# Nanobody substitutions against a Cyanovirin-N domain protein

The surface this nanobody covered on the Cyanovirin-N domain-containing protein from Exidia glandulosa HHB12029 centred on a loop with two tryptophans and accessible backbone, flanked by a short helix and strands.

Target sequence: MRIIIFMLLATGATAGSFLDNCEQTSLSLQGSTLSALCTSDNKTATIDLNDCVYNSDSYLTCGRQTAYTDTCWGCWLPDDGTLRCQCLDTAHNQVWSQSVSLDSCLIYVNGGLAC

Starting nanobody: QVQLVESGGGLVQAGGSLRLSCAASGSTSSIKVMGWYRQAPGKQRELVAAITSDGIILYADSVKGRFTLSRDNAKNTVYLQMNSLKPEDTAVYYCNVHTGIDYWGQGTQVTVSS

Numbering is sequential along each chain and follows no antibody scheme. All structures and effects described here came from computation, and none was measured in an experiment.

At the start, binder V33 (CDR1), L58 (CDR2) and H98 (CDR3) surrounded target W73, while binder H98, D102 and W104 hydrogen-bonded to the backbone of the target's C72–W76 loop. From the framework, Y37 and L47 met target Q86, and Q44 and R45 covered target W76.

## H98->Y

H98->Y in CDR3 was predicted to diminish binding. The histidine had hydrogen-bonded to the backbone of target T69 and C72 while resting against T69 and W73. The variant could not be placed reliably, perhaps because the longer tyrosine cannot reproduce those bonds.

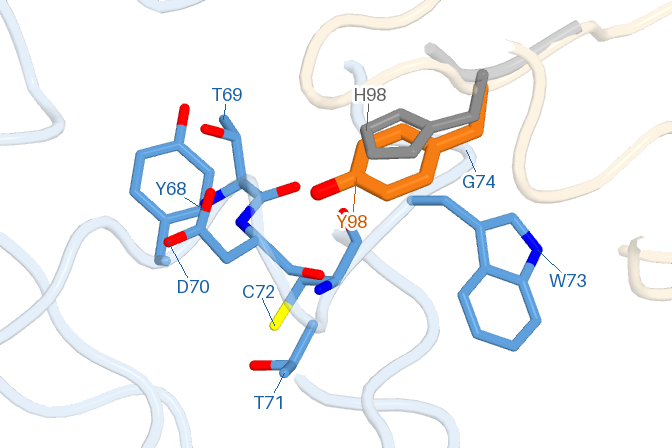
H98->Y overlaid on the earlier pose, with the old side chain gray, the new one orange and target residues, including T69, C72 and W73, blue. Each close-up shows one of several predicted models, with close polar atoms joined by dashes; the text follows the consensus of the predictions, so the two can differ.

## V33->W

With V33->W in CDR1, the modelled interface deteriorated. Valine had sat against target W73, whereas the tryptophan variant found no dependable position. A second indole probably needed more room than this spot offered.

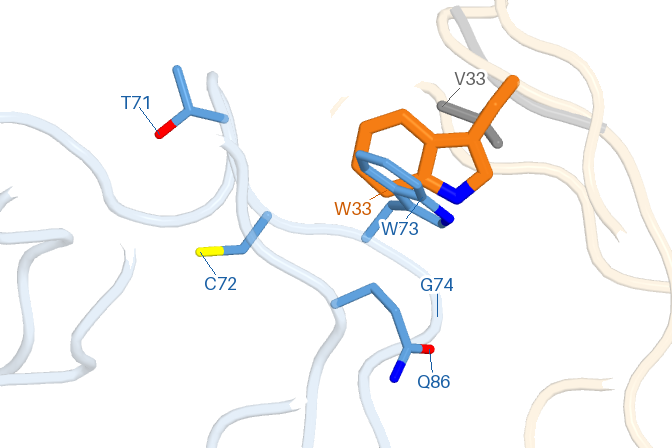
V33->W superimposed on the earlier pose near target W73, G74 and Q86.

## V33->F

Predicted affinity decreased with V33->F. Valine's contact with target W73 gave way to an uncertain binding mode. Phenylalanine is also hydrophobic, which suggests that valine's compact shape mattered.

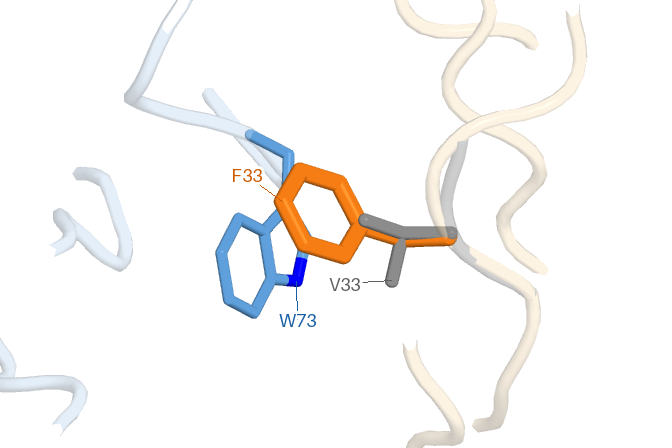
V33->F laid onto the earlier pose beside target W73.

## N96->A

N96->A, at the base of CDR3, was predicted to destabilize the complex. Asparagine had only grazed target W73 and G74, and the variant's placement was unresolved, so the contacts did not explain the loss. A polar group may be useful this near the loop backbone.

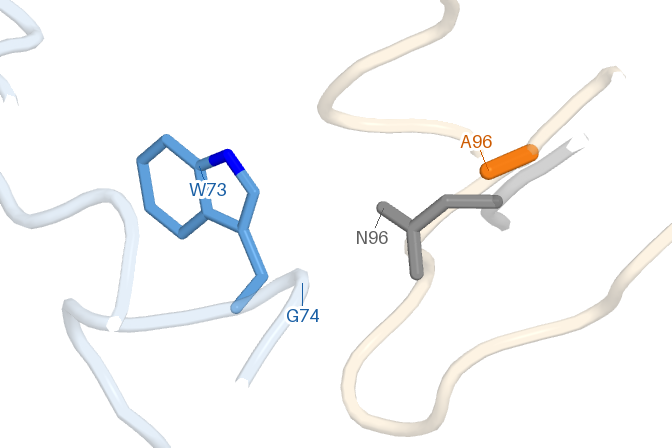
N96->A beside target W73 and G74.

## D102->E

The CDR3 variant D102->E was predicted to bind more weakly. Aspartate had lain along target W73, G74 and C75, hydrogen-bonding to the backbone of G74 and C75. Glutamate kept the charge but gave no trustworthy complex; its extra methylene may have pushed the carboxylate out of position.

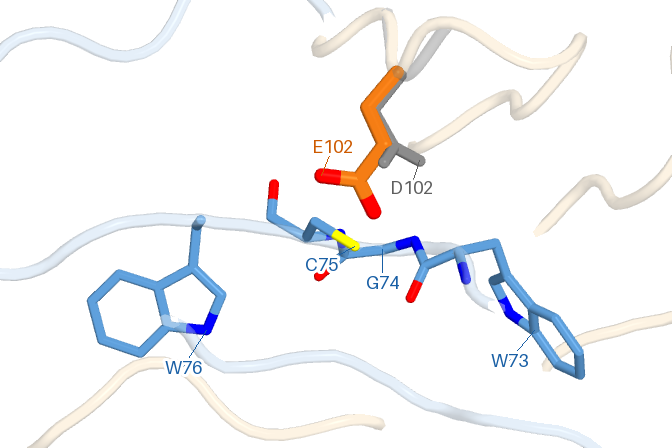
D102->E overlaid on the earlier pose along target W73 to W76.

## H98->L

The modelled interface deteriorated with H98->L, and no clear binding geometry emerged. Leucine is close to histidine in size, but its side chain cannot hydrogen-bond to the backbone of target T69 and C72. Filling the space was apparently not enough.

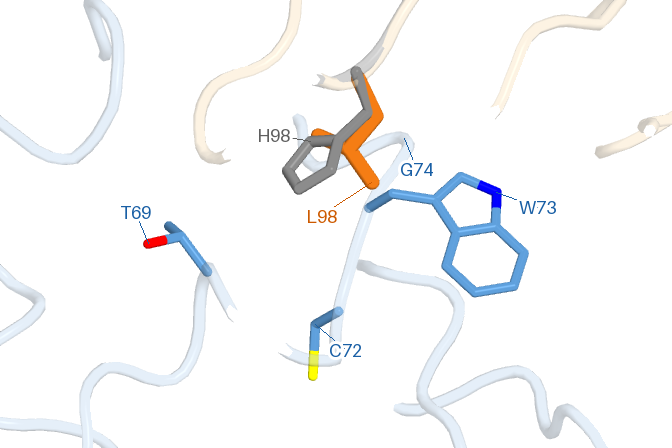
H98->L on the earlier pose, with target T69, C72 and W73.

## V33->E

V33->E was predicted to diminish binding. It put a charge where valine had made nonpolar contact with target W73, and the nanobody's position became uncertain. Together with the aromatic replacements, this suggested a site suited to a small hydrophobic residue.

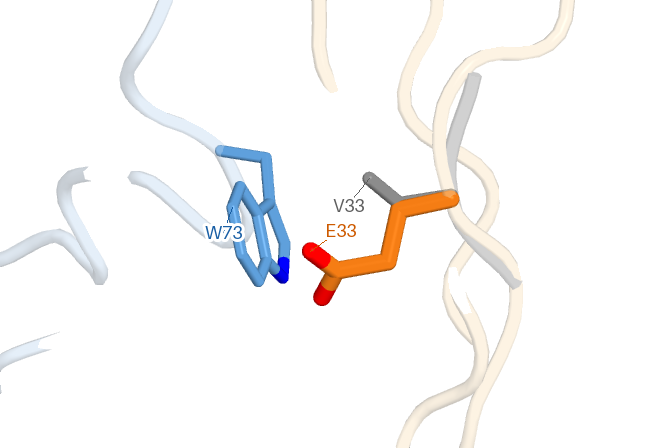
V33->E superimposed on the earlier pose next to target W73.

## L58->F, H98->Y and I101->Q

Combining L58->F in CDR2 with H98->Y and I101->Q in CDR3 decreased predicted affinity. Beforehand, binder L58 had touched target W73 and V95, H98 had bonded to the target backbone, and I101 had brushed target G31. The new contacts could not be established. H98->Y had been unfavorable alone and may have contributed, but this variant did not separate the three effects.

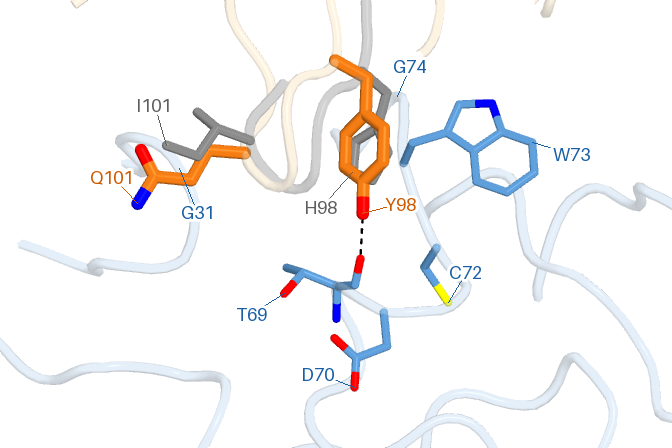
H98->Y and I101->Q with target G31, T69, C72 and W73.

## L58->F

On its own, L58->F was predicted to boost binding, and it became the best design so far. Phenylalanine kept leucine's contacts with target W73 and V95 and also reached Q94, although binder Q44 lost its contact with target W76. The broader ring probably covered this largely nonpolar patch better. A useful substitution had thus been hidden in the unfavorable triple variant.

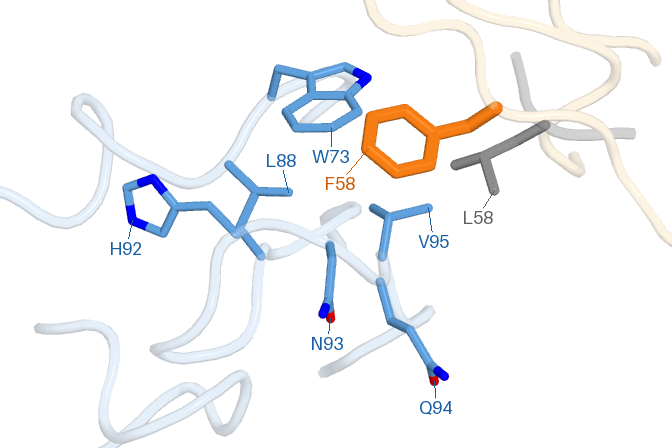
L58->F among target W73, Q94 and V95.

## I101->G

Adding I101->G in CDR3 improved the modelled interface, and it was carried forward with F58. Isoleucine had by then rested against target G31, while glycine only skimmed G31 and S32.

The gains lay elsewhere. Binder W104 settled against target C75 and W76, and the backbone of binder G100 regained a hydrogen bond to target T69 seen at the start. Binder Y37 lost a hydrogen bond to target W73. Glycine's flexibility may have let its neighbors fit better.

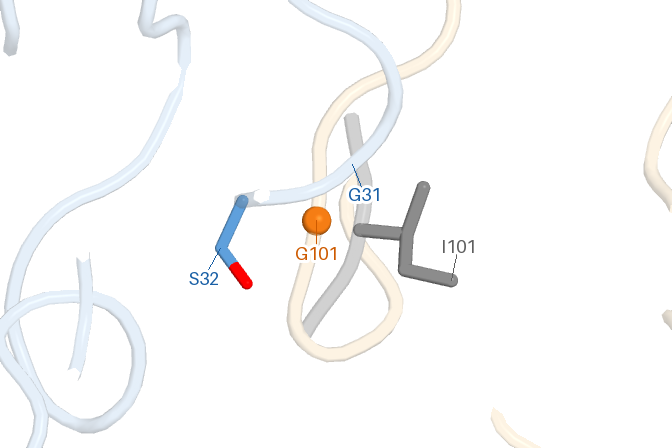
I101->G near target G31 and S32.

## D102->N

Predicted affinity decreased sharply with D102->N. Aspartate had held the backbone of target G74 and C75, whereas the asparagine variant could not be positioned with any certainty. The amide has nearly the same shape but loses the charge and trades an acceptor for a donor. With the glutamate result, this implied that both charge and length counted.

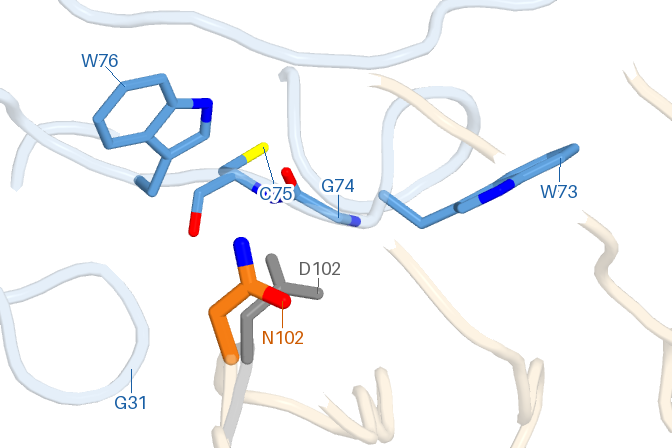
D102->N overlaid on the earlier pose by target W73, G74 and C75.

## K32->N

The CDR1 variant K32->N was predicted to bind more weakly. Lysine had made glancing contact with target D70, while asparagine had no lasting partner. Binder Y103 gained contact with target G31, but binder L47 left target Q86 and the bond from binder G100 to target T69 disappeared. A long, positive side chain plausibly suited the nearby acid better.

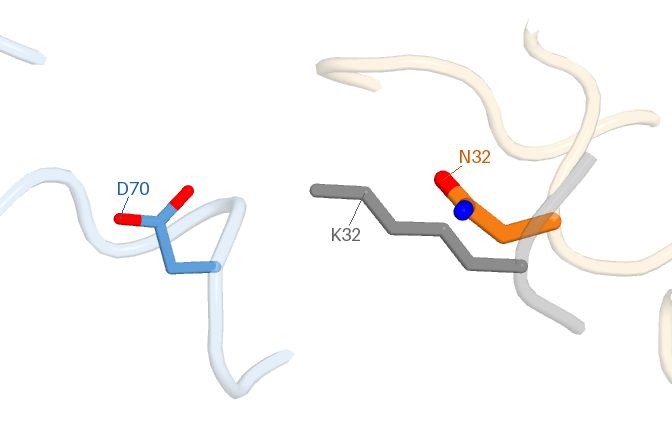
K32->N near target D70.

## A50->G

A50->G in CDR2 was predicted to destabilize the complex severely. Alanine's light touch on target W73 vanished, as did the contacts of binder L47 with target Q86 and binder F58 with target V95. So large an effect from one methyl group suggests that alanine supported the surrounding binder surface, which glycine may have loosened.

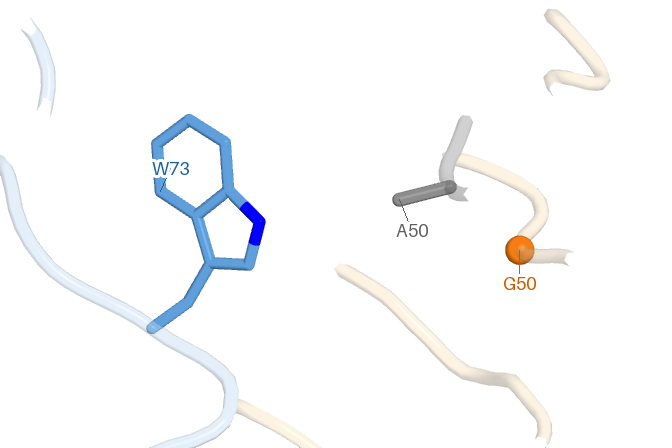
A50->G beside target W73.

## S29->F, N96->D and G100->D

Together, S29->F, N96->D and G100->D were predicted to stabilize the complex, and all three joined the best design so far. In CDR3, D96 hydrogen-bonded to the backbone of target G74, which asparagine had only grazed, and D100 kept glycine's backbone bond to target T69. Position 29 in CDR1 had no persistent target contact before or after.

Binder K32 also formed a salt bridge with target D70, and binder Y103 met target G31. The D96 bond is a plausible contributor, since carboxylates readily accept hydrogen bonds from backbone amides, but none of these substitutions was tested alone.

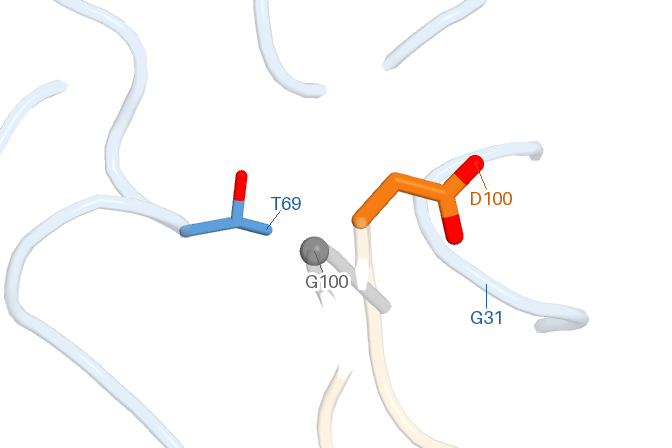
G100->D with target G31 and T69.

## G101->E

The modelled interface deteriorated markedly with G101->E. Glycine had lightly touched target G31, S32 and T69. Glutamate pressed against target G31, and binder Y103 lost its contact there. As with the original isoleucine, a side chain may have hindered the fit of CDR3, and another acid between binder D100 and D102 could have added repulsion.

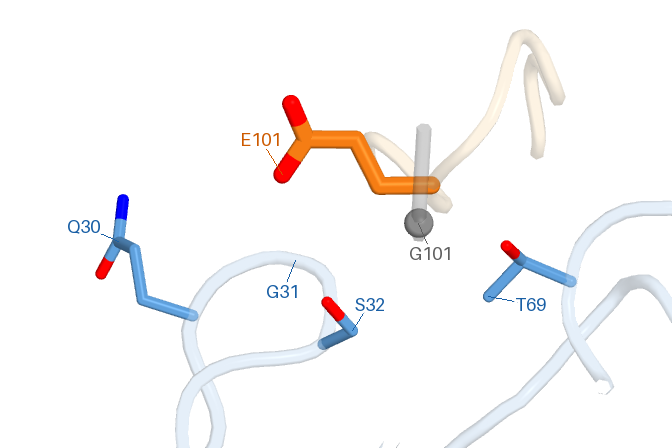
G101->E near target Q30, G31, S32 and T69.

## F58->M, H98->N and D102->E

The combination of F58->M, H98->N and D102->E was predicted to diminish binding greatly. It removed the ring lying against target W73 and V95 and altered the side chains bonded to the backbone of target T69, C72, G74 and C75. No reliable arrangement of the complex remained. Only D102->E had been tried alone, unfavorably, so each substitution's share was unknown.

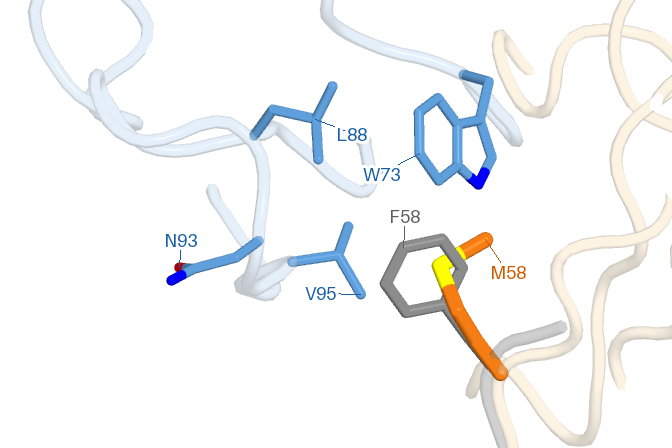
F58->M laid onto the earlier pose by target W73, L88, N93 and V95.

## The final design and what the predictions favor

The best design overall carried S29->F, L58->F, N96->D, G100->D and I101->G. It was predicted to bind far more tightly than the starting nanobody, with moderate confidence in its modelled interface.

Final nanobody: QVQLVESGGGLVQAGGSLRLSCAASGSTFSIKVMGWYRQAPGKQRELVAAITSDGIIFYADSVKGRFTLSRDNAKNTVYLQMNSLKPEDTAVYYCDVHTDGDYWGQGTQVTVSS

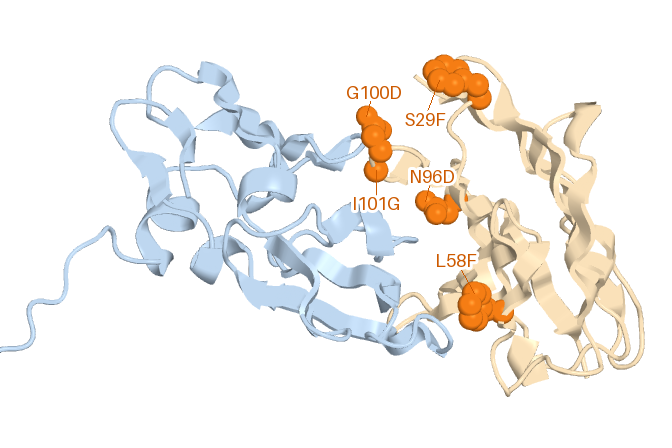
The final complex, with the target pale blue, the binder pale orange and side chains changed from the start as orange spheres.

The predictions favor a binder that surrounds target W73 and hydrogen-bonds to the nearby backbone. On the binder, that means histidine at 98 and a short carboxylate at 102, backed by W104, with compact, nonpolar V33 and A50 and an aromatic ring at 58. Glycine suits binder position 101, and lysine at 32 can pair with target D70. Binder D96 adds a bond to the target backbone, though it was favored only as part of a set with F29 and D100. Framework residues Y37, Q44, R45 and L47 extend the interface over target W76, R84 and Q86.

The predictions argue against bulk or negative charge at binder position 33, tyrosine or leucine at 98, a longer or neutral side chain at 102, glycine at 50, asparagine at 32 and glutamate at 101. They also favor caution where contact is light, since positions 50 and 101 hardly met the target yet produced some of the largest predicted losses.